# Replacements in an antibody Fv against a Rhodococcus KTSC domain-containing protein

Target, a KTSC domain-containing protein from Rhodococcus: MHLTPIRSRNVRAVGYHPGSRTLAVAFHSGGTYEYYDVAQVLFDELTNSVPRPWTRVGAAVKRHGCAPIRASLR

Starting Fv: VH: QVQLVQSGPEVKKPGASVKVSCKASGYTITDHYTSWVRQAPGQGLEWLGWIDLKIGDINYAQKFQGRVTMTTDTSTSTASMELRSLRSDDTAVYYCARNGPLDDDNPYFPPKNWLDPWGQGTLVTVSS VL: DIQMTQSPVSLSASVGDRVTITCRASQSIRKFLNWYQQKPGRAPKLLIYYASKLHTGGPSRFSGRGSETEFSLTISSLQPEDFATYYCQQALRLPLTFGQGTKLEIK

Co-folded model of the target and the binder:
């Protein structure tokens, strides 16, 4: 999964795999998490260059089940 | 006080459609996901799907994919669920429920996907 | 889909008894497990979330524990209002899935 940098105080980069509907979020704090069953629209909102992406959709993302992952993403 | 009030009972024939509505009060409906859950007589609970229309995040359980549509009307604070092509085994009490708010103490993975509150339920009877 | 299996299916107990109900997941759900109480003719009511956190205003005699695949709900001293059906629900993956329920009856 490829991570795309975004402009956010909390989030360094995000990635999305449409086939598994999995969103990866790398936080500036150093943690990276994958969130399950996430619709494409949430990734699109994070990457559409509209200001404060995590403020707008972070609560919705965090409602999805998740797990921490290691930082080595392809 | 937070409350969900559902539309009244329905009797339908096989092949028909039913629409159940759920009016939210005491909170902003677009700030939360709304889930739909059903319970056949004397049976357990089955989740049909959820919706957050503000963001367009909709997920239907695969069993209902193609037969169910969930919508939210912000002007009336009402969530609705339509189930099409009804069969006799769709006879159940249908509940709406709010997916609970996030726990502020965990910025990454707060406790989630608990259902609270629930509507009072809507009995849908499908008989030929 | 993640299957949730509860045991026992039904249980008879007396007021004052300590009761434990178990719930097993078909795969790890970490701690994303909720418990609900449902009385006849009523909607379910949230009791425990995140395996062990008591819902606000819930009675302290209820406690939950467990992680991964094995979970339990314990009532330390059973009260008359506790006779109901109890459901576990996993919250890690969609579709959200419930256990089949445990009916708790008086004596």
């Amino acid at each position: 999964m490829h991570l795309t940098p975004i402009r956010s105080r909390n989030v360094r980069a995000v990635g999305y795999h449409p086939g598994s509907r999995t969103l990866a979020v790398a936080f500036h704090s150093g943690g990276t998490y994958e969130y399950y069953d996430v619709a494409q629209v949430l990734f699109d909102e994070l990457t559409n260059s509209v200001p404060r992406p995590w403020t707008r959709v972070g609560a919705a993302v965090k409602r999805h089940g998740c797990a921490p992952i290691r930082a080595s993403l392809r | 006080q937070v409350q969900l009030v559902q539309s009244g009972p329905e009797v339908k024939k096989p092949g028909a459609s039913v629409k159940v509505s759920c009016k939210a009060s005491g909170y902003t409906i677009t700030d939360h996901y709304t889930s739909w859950v059903r319970q056949a007589p004397g049976q357990g609970l089955e989740w049909l799907g959820w919706i957050d229309l503000k963001i367009g995040d909709i997920n239907y359980a695969q069993k209902f994919q193609g037969r169910v549509t969930m919508t939210t009307d912000t002007s009336t604070s009402t969530a609705s669920m339509e189930l099409r092509s009804l069969r006799s085994d769709d006879t159940a009490v249908y509940y709406c429920a709010r997916n609970g708010p996030l726990d502020d103490d965990n910025p990454y993975f707060p406790p989630k996907n608990w259902l609270d509150p629930w509507g009072q339920g809507t009995l849908v009877t499908v008989s030929s | 889909d993640i299957q949730m299996t509860q045991s026992p299916v039904s249980l008879s107990a007396s007021v004052g008894d300590r009761v434990t109900i178990t719930c097993r997941a078909s795969q790890s759900i970490r701690k994303f497990l909720n418990w609900y109480q449902q009385k006849p003719g009523r909607a379910p009511k949230l009791l425990i979330y995140y395996a062990s956190k008591l819902h606000t205003g819930g009675p302290s005699r209820f406690s939950g524990r467990g992680s991964e695949t094995e979970f339990s709900l314990t009532i330390s001293s059973l009260q008359p209002e506790d006779f109901a059906t109890y459901y576990c629900q996993q919250a890690l993956r969609l579709p959200l899935t419930f256990g089949q329920g445990t009916k708790l009856e008086i004596k």

All structures and outcomes described here were predicted by computation, and none was measured.

## Design 1: H:W50->Q and L:L94->R

Replacing H:W50 with glutamine and L:L94 with arginine made predicted affinity far lower than that of the starting Fv. (H: and L: mark the heavy and light chains, each numbered sequentially, and target residues have no prefix.)

H:W50 in CDR-H2 had rested against the target histidine H64, while L:L94 in CDR-L3 had touched D37 and formed a backbone hydrogen bond with it. The new complex could not be modelled reliably, so neither replacement could be singled out.

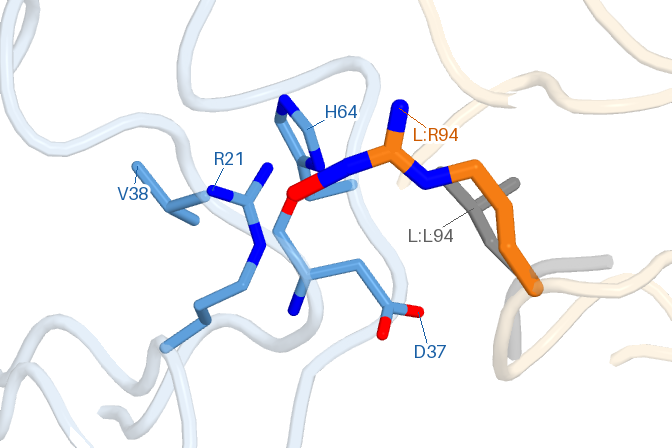
L:L94->R near target R21, D37, V38 and H64, with the old side chain gray, the new one orange and target residues blue. In every panel, a dashed line is a polar contact in that particular model; the text goes by what most predictions agree on, which may be fewer bonds.

## Design 2: H:W50->M

H:W50->M alone also left predicted affinity far below the start, again without a dependable structure. Methionine is hydrophobic but flexible, and lacks the broad, flat ring that tryptophan had laid against H64. The result suggested that hydrophobicity alone was not enough here.

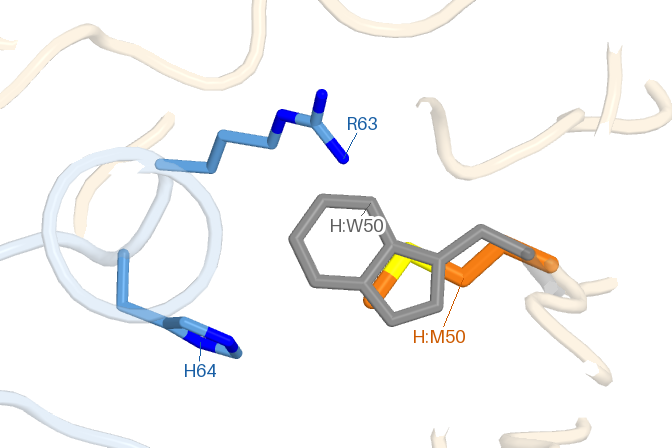
H:W50->M beside target R63 and H64.

## Design 3: H:I55->Q and H:N113->Y

With H:I55->Q and H:N113->Y, predicted affinity was much lower than at the start. H:I55 in CDR-H2 had made a nonpolar contact with L42, and H:N113 in CDR-H3 had hydrogen-bonded to the backbone of R63. A polar amide may have suited L42 poorly, or tyrosine may have been too bulky to replace asparagine, but the model was too uncertain to tell.

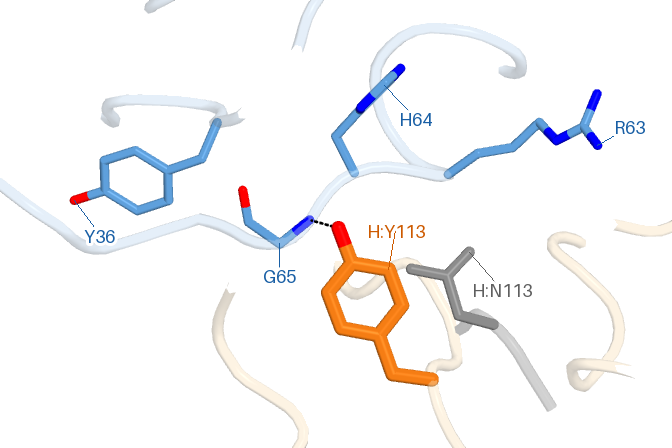
H:N113->Y with target Y36, R63, H64 and G65.

## Design 4: L:K53->N and L:A91->T

The pair L:K53->N and L:A91->T gave higher predicted affinity than the start and became the best design so far. Neither L:K53 nor L:N53, in CDR-L2, had a lasting contact with the target, and L:T91 in CDR-L3 only grazed G65, as alanine had.

Elsewhere, H:W50 and H:N113 settled against R63, while H:D57 lost its hydrogen bond to H64. A small shift in the fit was possible, but the replaced residues' own contacts did not explain the gain.

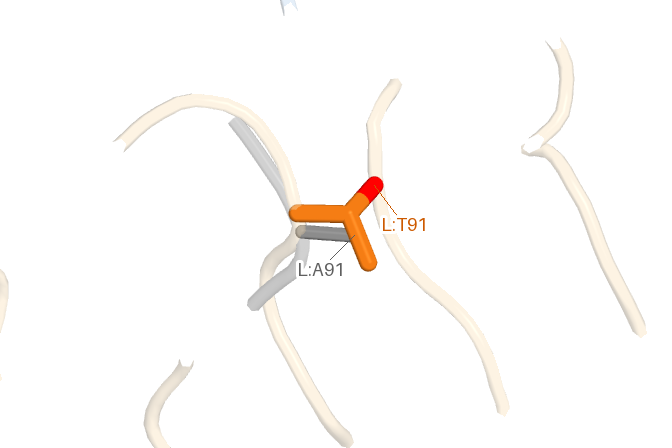
L:A91->T, with no target residue near enough to be drawn.

## Design 5: H:D57->Y and L:L96->W

Adding H:D57->Y and L:L96->W made predicted affinity far higher than in design 4, and both were carried forward. H:D57 in CDR-H2 had lain against A39. Tyrosine reached across A39, V41, L42, A60 and H64, and hydrogen-bonded to H64 and the backbone of A39. Nearby, H:I55 lost its contact with L42.

Tyrosine seemed well matched to this patch, offering a ring for the nonpolar side chains and a hydroxyl for the polar groups among them. L:W96 in CDR-L3, like the leucine before it, made no persistent target contact, although an indirect contribution could not be excluded.

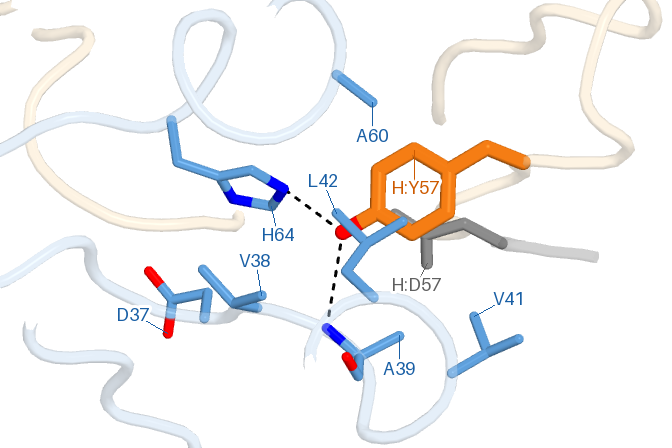
H:D57->Y among target A39, V41, L42, A60 and H64.

## Design 6: H:I55->L and H:Y57->W

Predicted affinity was lower after H:I55->L and H:Y57->W, so design 5 remained the best design so far. H:I55 had brushed R56 and A60, and leucine stayed similarly marginal while also skimming V57. H:W57 kept contact with V41 and L42 but lost the hydrogen bonds and the contacts with A39, A60 and H64. A larger ring apparently could not reproduce the shape and hydroxyl of tyrosine.

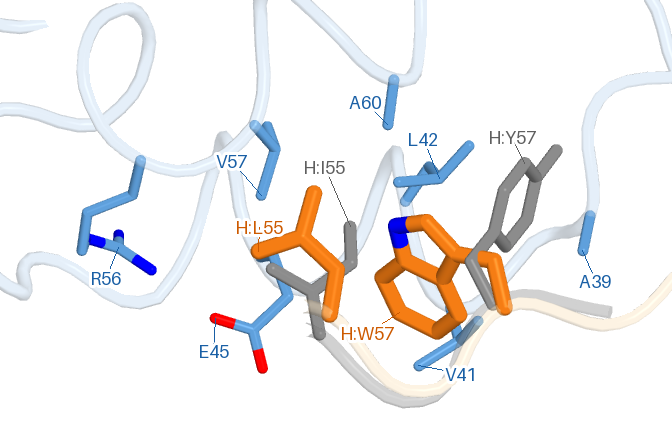
H:Y57->W and H:I55->L near target A39, V41, L42, R56, V57 and A60.

## Design 7: H:Y57->D and H:P111->N

Combining H:Y57->D with H:P111->N lowered predicted affinity relative to design 5. Aspartate kept a hydrogen bond to H64 but left the nonpolar patch uncovered. In CDR-H3, H:P111 had leaned on R63, whereas H:N111 formed a backbone-to-backbone hydrogen bond with K62.

H:I55 gained contact with V57, and hydrogen bonds appeared from H:N59 to R21 and from H:Y108 to Y35. These additions apparently did not offset what was lost.

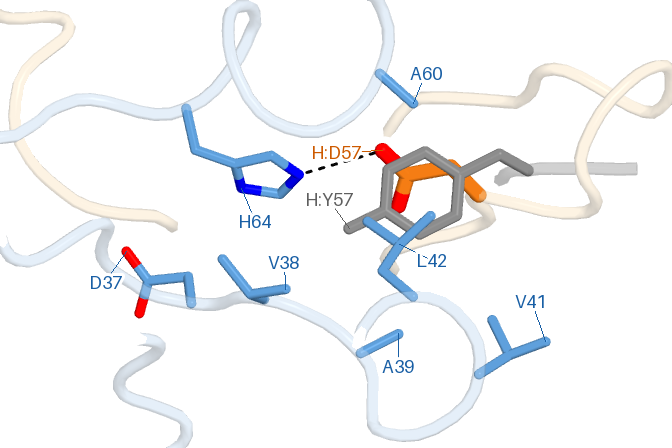
H:Y57->D facing target A39, V41, L42, A60 and H64.

## Design 8: H:Y33->L and L:L92->N

H:Y33->L together with L:L92->N gave far lower predicted affinity than the best design so far. In CDR-H1, H:L33 still met R63, though without an aromatic ring to offer the arginine. In CDR-L3, L:L92 had covered Y36 and G65, but asparagine retained only Y36. H:W50 also lost contact with H64. Either replacement could have driven the decline.

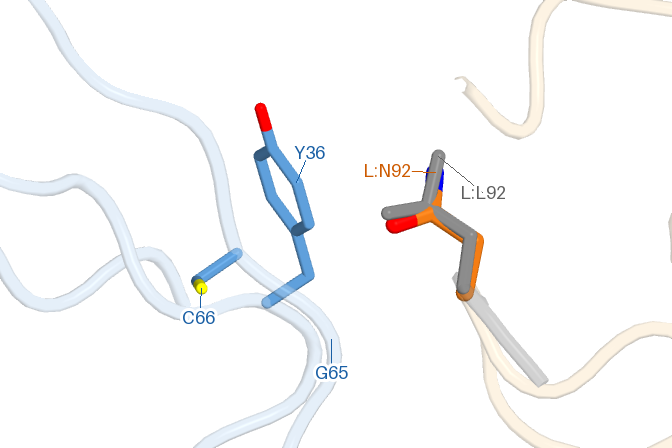
L:L92->N beside target Y36, G65 and C66.

## Design 9: L:L92->N and L:R93->K

When L:L92->N was paired with L:R93->K, predicted affinity again fell far below design 5. L:N92 once more lost G65. L:K93 stayed against Y36 but lacked the salt bridge that arginine had made with D37, so conserving the charge did not conserve the interaction. The repeated drop cast suspicion on a small polar residue at L:92, although that replacement was never tested alone.

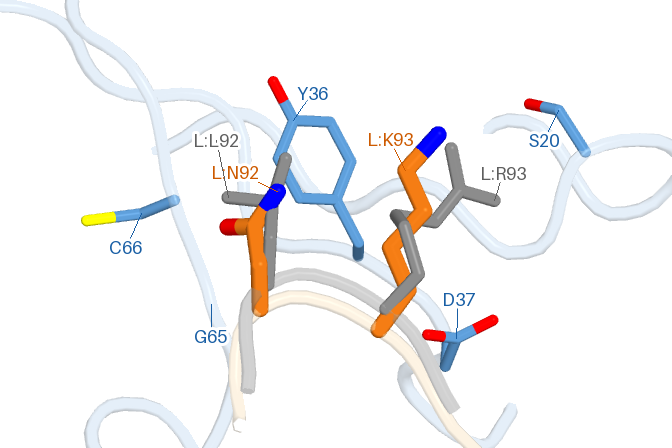
L:L92->N and L:R93->K with target S20, Y36, D37, G65 and C66.

## Design 10: H:Y57->M and H:Y108->I

The replacements H:Y57->M and H:Y108->I produced much lower predicted affinity than design 5. Methionine made only glancing contact with A39 and V41, without the hydrogen bonds of tyrosine. In CDR-H3, H:I108 kept the contact with target Y33 and added F27, while H:I55 reached A60. The lost contacts centred on H:57, making it the likelier cause.

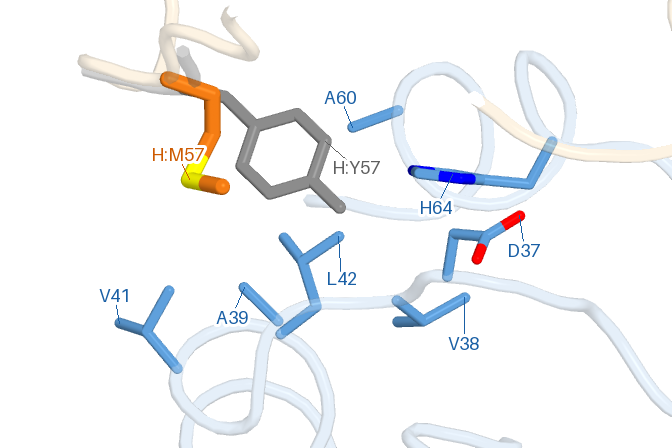
H:Y57->M near target A39, V41, L42, A60 and H64.

## Design 11: H:Y57->D and H:L102->D

With H:Y57->D and H:L102->D, predicted affinity was lower than in the best design so far. H:D57 touched only L42. H:L102 in CDR-H3 had sat against A59 and R63, whereas aspartate found no stable partner in this model. New contacts of H:I55 with V57, H:N59 with R21 and H:P107 with N10 did not appear to compensate. Both replaced sites lost contacts, so their effects could not be separated.

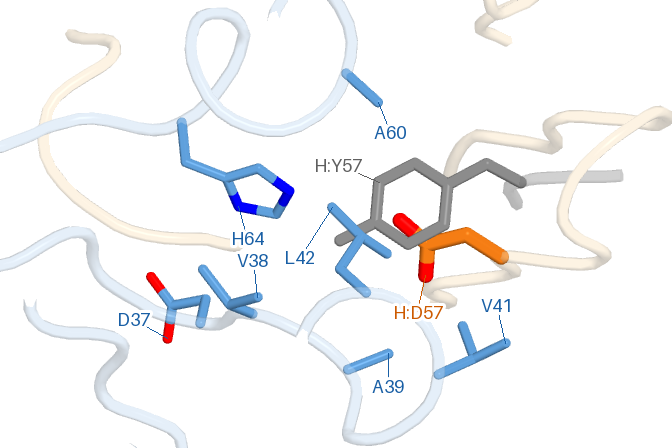
H:Y57->D alongside target A39, V41, L42, A60 and H64.

## Design 12: H:Y57->V

On its own, H:Y57->V made predicted affinity far lower than in design 5. The short, branched valine reached only L42 and formed no hydrogen bond to the target. This design isolated the position and supported the inference that the patch favored both the reach of tyrosine and its polar tip.

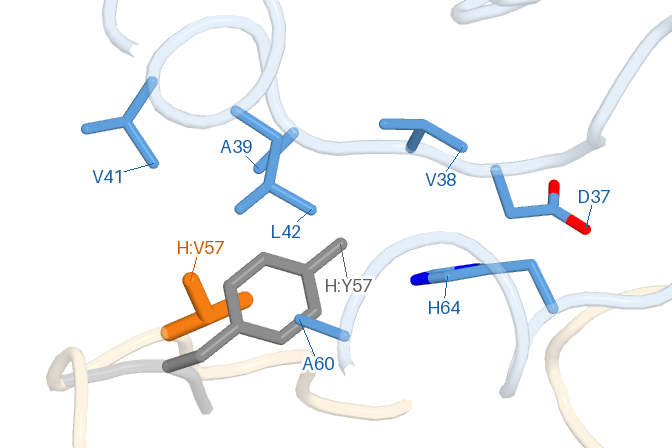
H:Y57->V with target A39, V41, L42, A60 and H64.

## Design 13: H:Y108->P

H:Y108->P raised predicted affinity above design 5, giving a new best design so far. H:Y108 had rested on target Y33, which proline only brushed. However, nearby H:N106 gained hydrogen bonds to N10 and W54 and a contact with F27.

Proline restricts the backbone, and it may have favored a CDR-H3 shape that presented H:N106 to the target. The benefit thus seemed to arise through a neighbor of the replaced residue.

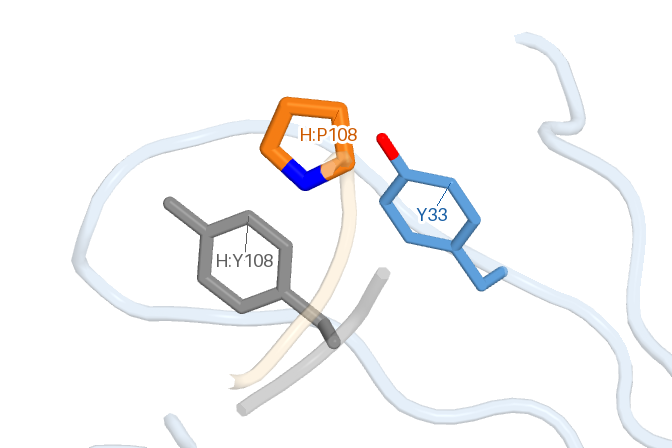
H:Y108->P near target Y33, with the old binder laid onto the new pose.

## Design 14: H:N106->L

After H:N106->L, predicted affinity was essentially unchanged from design 13, and asparagine was retained. H:N106 had hydrogen-bonded to N10, W54 and K62 and touched F27. Leucine gave up those bonds but nestled against N10, F27 and W54. Nonpolar contact with the aromatic rings plausibly balanced the lost polar interactions.

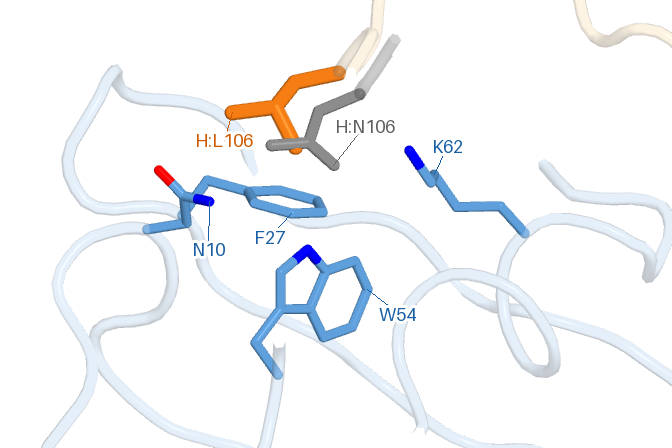
H:N106->L among target N10, F27, W54 and K62.

## Design 15: H:L102->D and L:L92->F

Predicted affinity was higher with H:L102->D and L:L92->F than in design 13, and both were kept. H:L102 had by then contacted only A59. Aspartate preserved that contact and added a salt bridge with R63. L:F92 lay against Y36 and G65, as leucine had, but no longer met C66.

Charge pairing with R63, an aromatic ring beside Y36, or both could have helped. H:D102 had made no such bridge in design 11, so its role probably depended on the surrounding sequence.

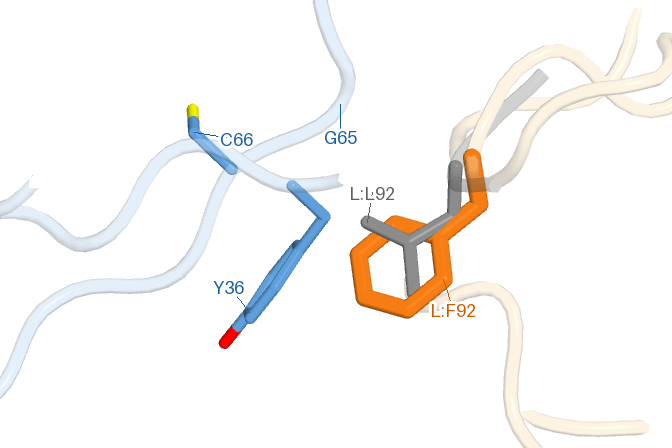
L:L92->F beside target Y36, G65 and C66.

## The final design

Design 15 was the best overall, with a confidently modelled interface and far higher predicted affinity than the start. It carried H:D57->Y, H:L102->D, H:Y108->P, L:K53->N, L:A91->T, L:L92->F and L:L96->W.

Final Fv: VH: QVQLVQSGPEVKKPGASVKVSCKASGYTITDHYTSWVRQAPGQGLEWLGWIDLKIGYINYAQKFQGRVTMTTDTSTSTASMELRSLRSDDTAVYYCARNGPDDDDNPPFPPKNWLDPWGQGTLVTVSS VL: DIQMTQSPVSLSASVGDRVTITCRASQSIRKFLNWYQQKPGRAPKLLIYYASNLHTGGPSRFSGRGSETEFSLTISSLQPEDFATYYCQQTFRLPWTFGQGTKLEIK

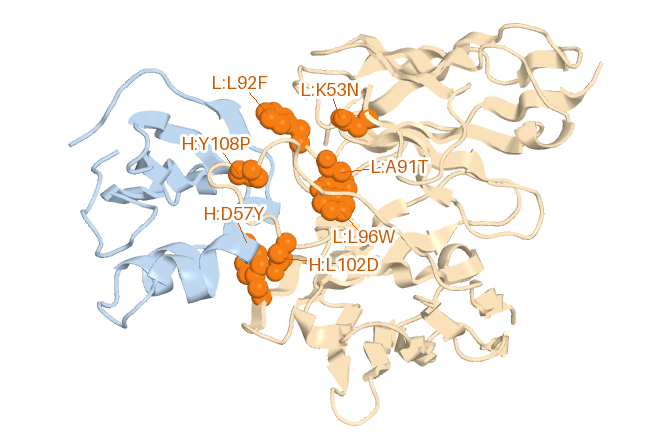
The final complex, with the target pale blue, the binder pale orange and side chains that differ from the start as orange spheres.

## What the predictions favored for this target

The clearest preferences lay in CDR-H2: tyrosine at H:57, spanning A39, V41, L42, A60 and H64, and tryptophan at H:50, against R63 and H64. In CDR-H3, the predictions favored proline at H:108 and accepted either asparagine or leucine at H:106, beside F27 and W54.

Evidence from paired replacements was less certain. It favored surrounding R63 with an aromatic H:Y33, a hydrogen-bonding H:N113 and, in the final loop, an acidic H:D102. It also favored a large nonpolar residue at L:92 against Y36 and G65, with L:R93 and L:L94 engaging D37.

The predictions argued against methionine at H:50 and valine at H:57. Aspartate, methionine or tryptophan in place of H:Y57, and asparagine at L:92, also accompanied lower predicted affinity, though always alongside another replacement.